# Mutating a nanobody against a Polaribacter DUF4402 protein

The target, a DUF4402 domain-containing protein from Polaribacter: MIVGFTFPIIAQSGSTVNATTANASLLVAMSLSEIAPLNFGSSLLSNTSGGTVILPSNSTTRGYTGGVVNSAATPAPAVAAYSVSGTGLETYVLVLPAITTVSHTSVYSGVNTMNITAMTARFNGAVADSKTSTLTSEGKDSFTLGGTLNVQENQIGGQYSGTFQVSVDYN

The starting binder, a nanobody (VHH): DVQLVESGGGLVQPGGSLRLSCAASESILSDYDIAWYRQGPGEQRELVAVIFSIGTLIYADSVKGRFTISRDNAKNMVYLLMSNLRPEDTAVYYCNRGSSGPWGQGTQVTVSS

Residues are numbered sequentially along each chain, without an antibody numbering scheme. Every structure and binding outcome described here comes from computational prediction, and none has been measured.

The site lies mostly on the target's β-strands, taking in Ser33 to Ala36, Ala81 to Ser83, Thr136, Lys140 to Ser142, and Thr144. Target loops add Pro37, Thr60 and Asn124.

The nanobody starts out using all three CDRs and part of its framework. CDR1 reaches target Ser83 and Lys140, CDR2 spans from target Ile35 to Asn124, and CDR3 meets target Glu34. In the framework, Tyr37 hydrogen-bonds to the backbone of target Ile35, Leu47 rests on target Ala36, and Asp61 hydrogen-bonds to target Thr60. Each mutant is made from the running best and compared with it.

## F52L

Binder Phe52, in CDR2, lies against target Ile35, Ser83 and Ser142. With leucine in its place, predicted binding is far weaker, and the starting design remains the running best.

The mutant has no reliable placement on the target, so there are no new contacts to read. Leucine is hydrophobic too, which suggests that the size or flat face of the ring matters here.

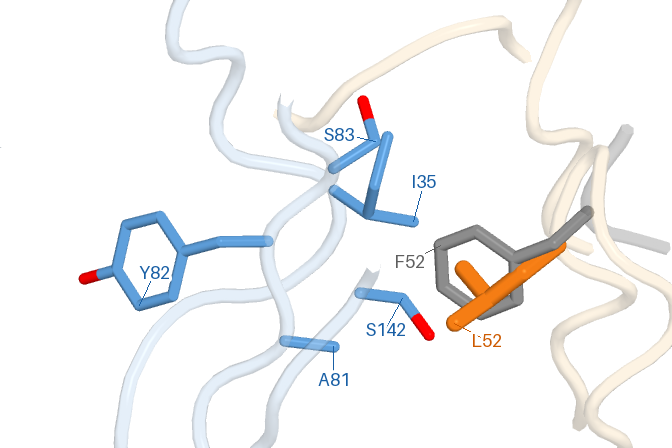
F52L, with the old side chain in gray, the new one in orange, and target Ile35, Ala81, Tyr82, Ser83 and Ser142 in blue. Only one of the repeated predictions is pictured each time, with dashes for its possible hydrogen bonds; the text goes by what most predictions agree on, which may be fewer bonds.

## I54Y

Further along CDR2, Ile54 sits against target Asn124, Lys140 and Asp141. Changing it to tyrosine is predicted to impair binding, so isoleucine stays.

Tyr54 still covers target Lys140 and Asp141, and it hydrogen-bonds to the backbone and side chain of target Ser142. It loses target Asn124, against which binder Thr56 now settles. The new hydrogen bonds may not repay the cost of stripping water from the polar groups and fitting a larger side chain.

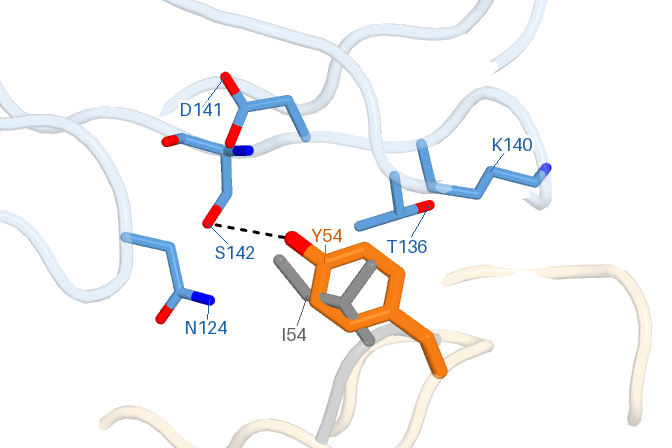
I54Y beside target Asn124, Thr136, Lys140, Asp141 and Ser142.

## F52N

This mutation puts a small polar amide where the ring of binder Phe52 meets target Ile35, Ser83 and Ser142. Predicted affinity is much lower, and the mutant is dropped.

No trustworthy bound arrangement emerges. Asparagine could in principle hydrogen-bond to the serines, but it probably cannot replace the ring's broad nonpolar surface next to target Ile35.

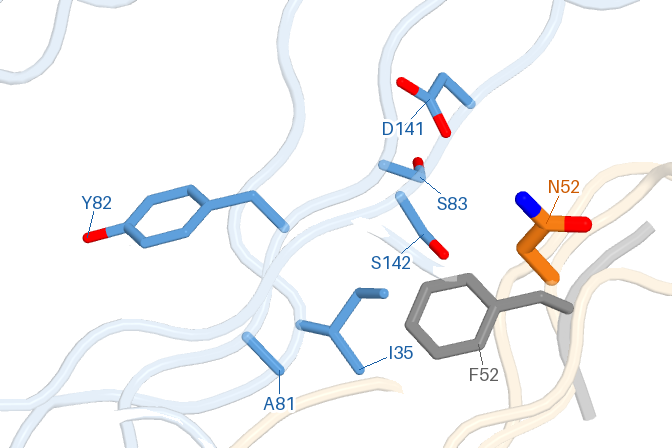
F52N with target Ile35, Ala81, Tyr82, Ser83, Asp141 and Ser142.

## S53N

Binder Ser53, also in CDR2, only grazes target Lys140. Asparagine here is predicted to destabilize the complex severely, and serine is retained.

The mutant cannot be positioned with confidence, and the slight original contact does not explain so large an effect. The loop may need a small residue here to hold its shape.

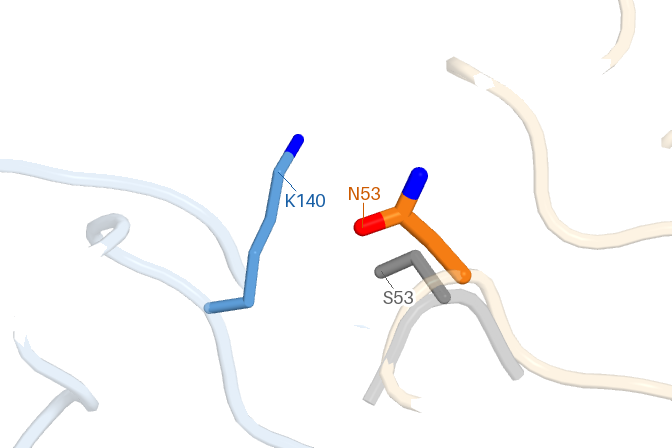
S53N next to target Lys140.

## F52H

Histidine offers a different aromatic ring at binder position 52, where phenylalanine contacts target Ile35, Ser83 and Ser142. The mutation is predicted to be very harmful, leaving the starting design as the running best.

Again the binding mode is uncertain. Imidazole is flat, but smaller and more polar than a phenyl ring. Taken with leucine and asparagine, it suggests that this spot needs size, shape and hydrophobicity together.

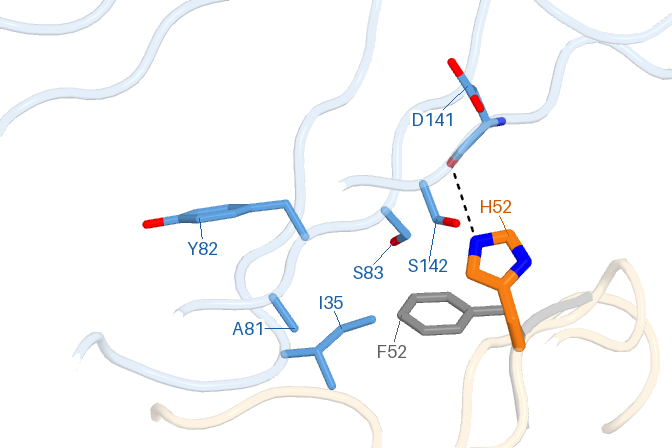
F52H among target Ile35, Ala81, Tyr82, Ser83, Asp141 and Ser142.

## I54R, I58A and S99D

Three binder residues change together. In CDR2, Ile54 lies on target Asn124, Lys140 and Asp141, while Ile58 brushes target Ala81 and Thr144. In CDR3, Ser99 hydrogen-bonds to target Glu34, both backbone to backbone and through a side-chain contact. Predicted binding is far weaker for the triple mutant, and none of its mutations is kept.

There is no dependable model of the complex, and the blame cannot be assigned. Aspartate could be repelled by target Glu34, alanine removes nonpolar bulk, and arginine brings a positive charge near target Lys140, though also near Asp141.

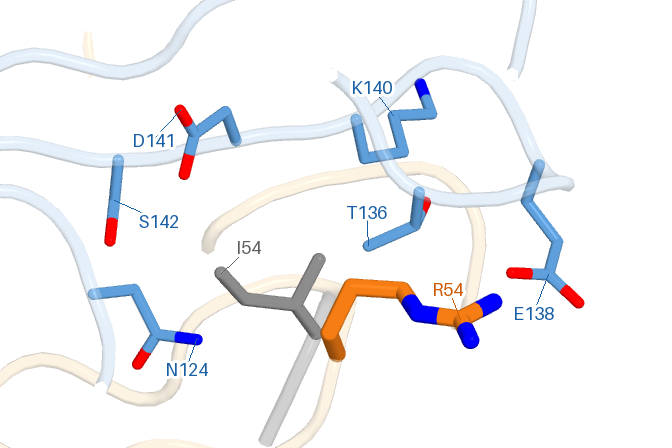
I54R laid onto the earlier design's pose, with target Asn124, Thr136, Glu138, Lys140, Asp141 and Ser142.

## S99I

Here binder Ser99 changes alone, trading the hydroxyl beside its hydrogen-bond partner, target Glu34, for a branched hydrocarbon. The mutation is predicted to improve binding, and this mutant becomes the running best.

Ile99 preserves the main-chain hydrogen bond with target Glu34 and replaces the side-chain bond with packing against that residue. Glutamate has methylene groups beneath its charge, and covering them is plausibly worth more than a hydrogen bond for which water competes.

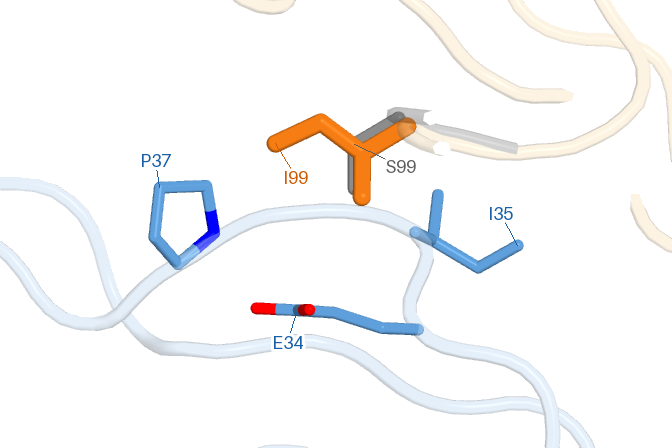
S99I with target Glu34, Ile35 and Pro37.

## L29I

Binder Leu29, in CDR1, makes no persistent contact with the target. Swapping it for isoleucine leaves predicted affinity essentially unchanged, and the running best keeps leucine.

Ile29 does not engage the target either, which is probably why this conservative exchange matters so little.

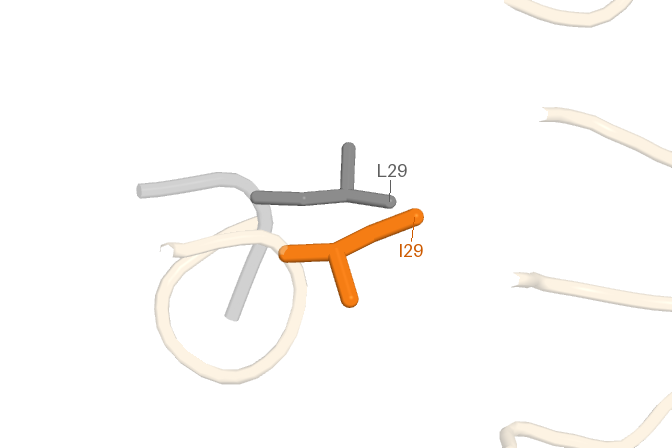
L29I, with no target residue near enough to be drawn.

## I58L

This mutation moves the branch point of binder Ile58, which skims target Ala81 and Thr144. Predicted binding is stronger, and Leu58 joins Ile99 in the running best.

Leucine touches the same residues just as lightly, so its own contacts do not explain the gain. Elsewhere, binder Leu47 now presses against target Ile35, and binder Thr56 against target Asn124. The altered shape may let the surrounding surface seat more closely.

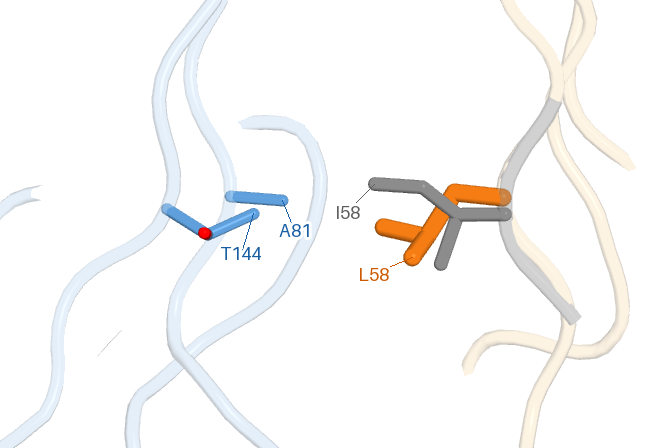
I58L near target Ala81 and Thr144.

## D33S, T56N and I99Y

Each CDR receives a mutation. Binder Asp33 hydrogen-bonds to target Ser83, and binder Thr56 both hydrogen-bonds to and leans on target Asn124. Binder Ile99 holds its backbone bond to target Glu34 and, in the running best, lies against both Glu34 and Pro37. Together the mutations are predicted to stabilize the complex, and all three are carried forward.

Binder Ser33 keeps the bond to target Ser83 without a charge. Asn56 retains the contacts with target Asn124 and adds a hydrogen bond to target Ser142, while Tyr99 keeps the same partners as isoleucine. Binder Phe52 no longer rests on target Ser83. The gain could come from the added bond, easier desolvation at position 33 or the broader tyrosine surface, but no mutant separates these.

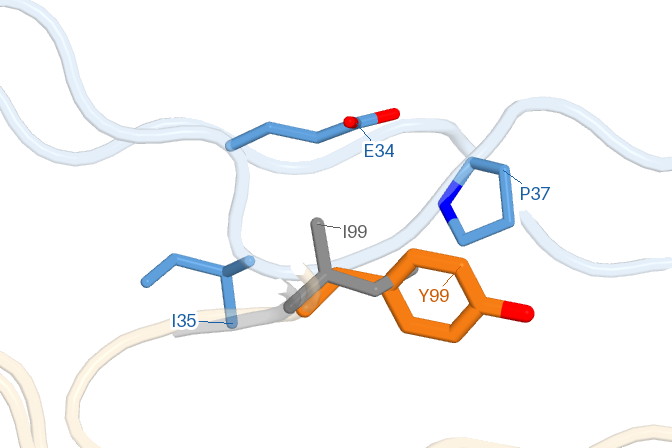
I99Y alongside target Glu34, Ile35 and Pro37.

## D31E, Y99H and S100K

Binder Asp31, in CDR1, hydrogen-bonds through its backbone to target Lys140. In CDR3, Tyr99 pairs with the backbone of target Glu34 and covers Glu34 and Pro37, while binder Ser100 only just reaches that glutamate. With all three mutated, predicted affinity is lower, and the running best stands.

Locally the new contacts look attractive. Glu31 keeps the backbone bond, and Lys100 forms a salt bridge with target Glu34. His99 retains the tyrosine's contacts, adds a hydrogen bond to target Glu34 and touches target Ile35 and Ala36. However, binder Leu47 and Phe52 both lose their packing against target Ile35. That hydrophobic loss may outweigh the polar gains, though it cannot be traced to one mutation.

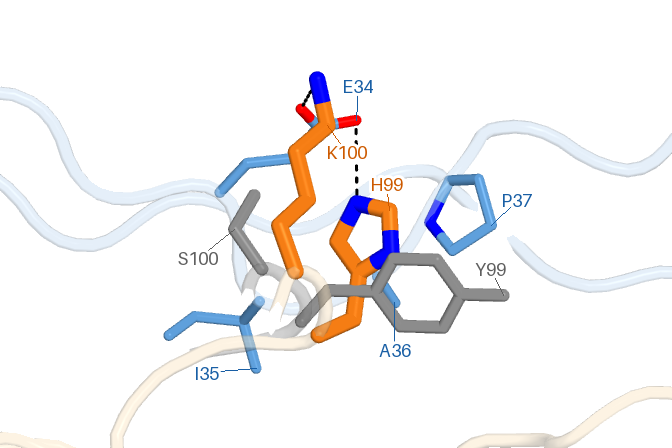
Y99H and S100K with target Glu34, Ile35, Ala36 and Pro37.

## S33R

The binder's Ser33 hydrogen-bonds to target Ser83. Arginine at this CDR1 position is predicted to impair binding greatly and is not kept.

The mutant finds no well-defined position on the target. Aspartate and serine are both short and both make the bond, so the likely problem is a lack of room for arginine's long, charged side chain.

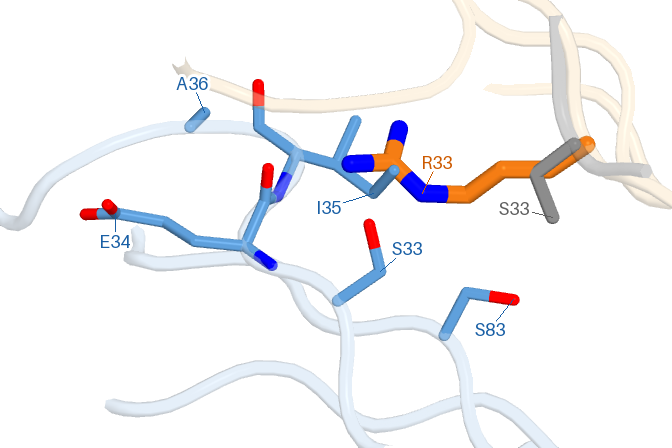
Binder S33R laid onto the earlier design's pose, with the target's Ser33, Glu34, Ile35, Ala36 and Ser83.

## F52N alongside Ser33, Asn56, Leu58 and Tyr99

Asparagine now replaces binder Phe52 in a design where the ring contacts target Ile35 and Ser142, but no longer Ser83. Predicted binding is much weaker, so phenylalanine remains.

As before, no credible complex results. The mutations accumulated elsewhere apparently do not reduce the dependence on this ring.

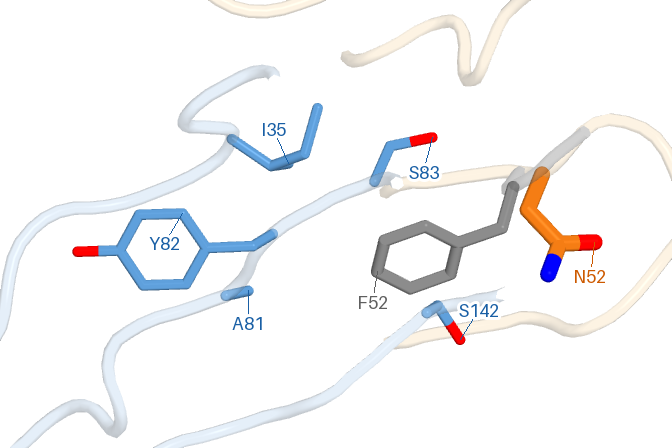
F52N overlaid on the earlier design's pose, with target Ile35, Ala81, Tyr82, Ser83 and Ser142.

## L58E

Binder Leu58, in light contact with target Ala81 and Thr144, becomes glutamate. The mutation is predicted to be highly destabilizing to the complex, and leucine is kept.

The placement is too uncertain to give new contacts. Neither target residue offers a countercharge, so partly burying a carboxylate may be costly where isoleucine and leucine both fit.

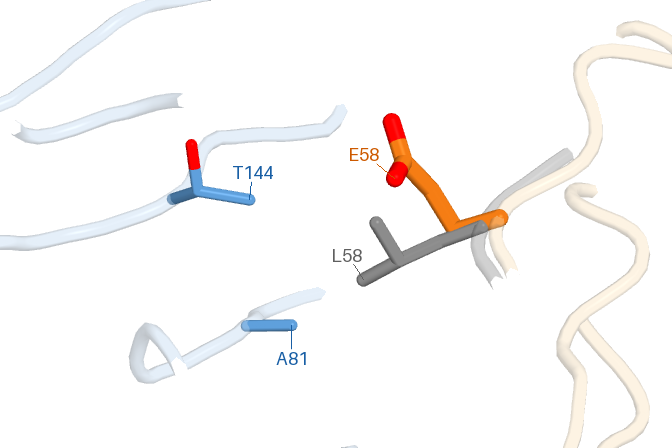
L58E laid onto the earlier design's pose, near target Ala81 and Thr144.

## A35F, S53P and I54V

Binder Ala35, in CDR1, makes glancing contact with target Ile35. In CDR2, Ser53 by now rests against target Lys140, and Ile54 against target Asn124, Thr136, Lys140 and Asp141. This combination has far lower predicted affinity, and the running best is unchanged.

Without a reliable bound structure, each mutation remains a suspect. Phenylalanine may crowd target Ile35, proline may distort CDR2, and valine offers less surface than isoleucine.

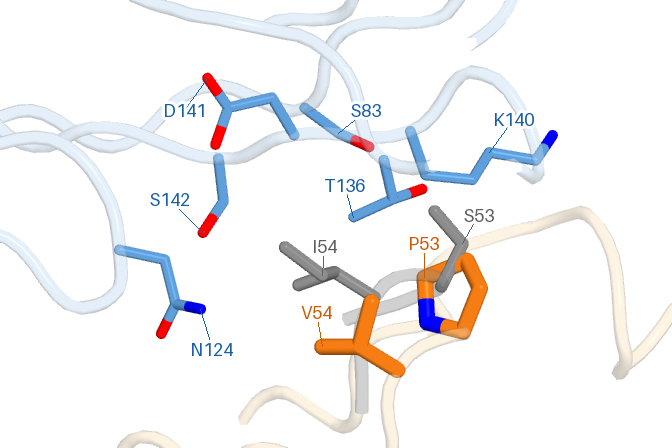
I54V and S53P laid onto the earlier design's pose, with target Ser83, Asn124, Thr136, Lys140, Asp141 and Ser142.

## The design with D33S, T56N, I58L and S99Y

The best design overall: DVQLVESGGGLVQPGGSLRLSCAASESILSDYSIAWYRQGPGEQRELVAVIFSIGNLLYADSVKGRFTISRDNAKNMVYLLMSNLRPEDTAVYYCNRGYSGPWGQGTQVTVSS

It arises through S99I, then I58L, then D33S, T56N and I99Y together. Its predicted binding is far stronger than that of the starting nanobody, and its interface is modelled with confidence.

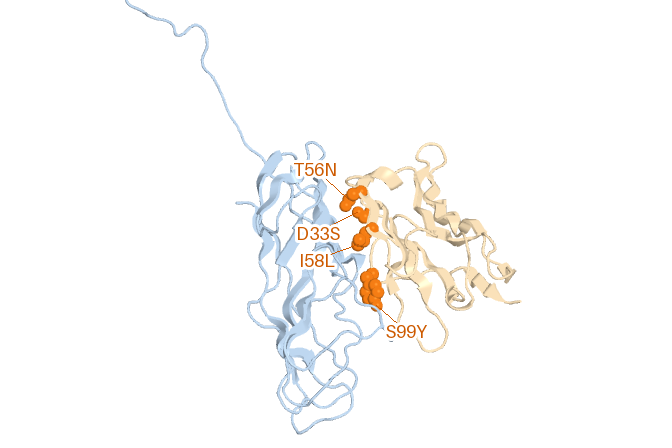
The whole final complex, with the target in pale blue, the binder in pale orange and the side chains that differ from the start as orange spheres.

## What this target wants from a binder

The predictions favor a hydrophobic cluster around target Ile35, made by binder Leu47, Val50 and Phe52. Phenylalanine is strongly preferred at 52 over leucine, asparagine or histidine. Hydrogen bonds from binder Tyr37, Asp61 and the backbone of Asp31 appear in both the starting and final designs, although their importance is untested.

In the rest of CDR2, the predictions favor a small serine at 53, isoleucine at 54 against target Asn124, Lys140 and Asp141, and a nonpolar leucine at 58. At binder position 99, they favor a backbone bond to target Glu34 with a side chain that supplies packing surface, such as isoleucine or tyrosine. Short polar residues suit binder positions 33 and 56, where they bond to target Ser83 and Asn124 respectively, but Ser33, Asn56 and Tyr99 are supported only as a set.

The predictions argue against a long charged residue at binder position 33, a carboxylate at 58, tyrosine at 54, and extra polar contacts that come at the expense of packing around target Ile35. They also warn against treating a light contact as freely replaceable, since single mutations at binder positions 53 and 58 sharply lower predicted affinity.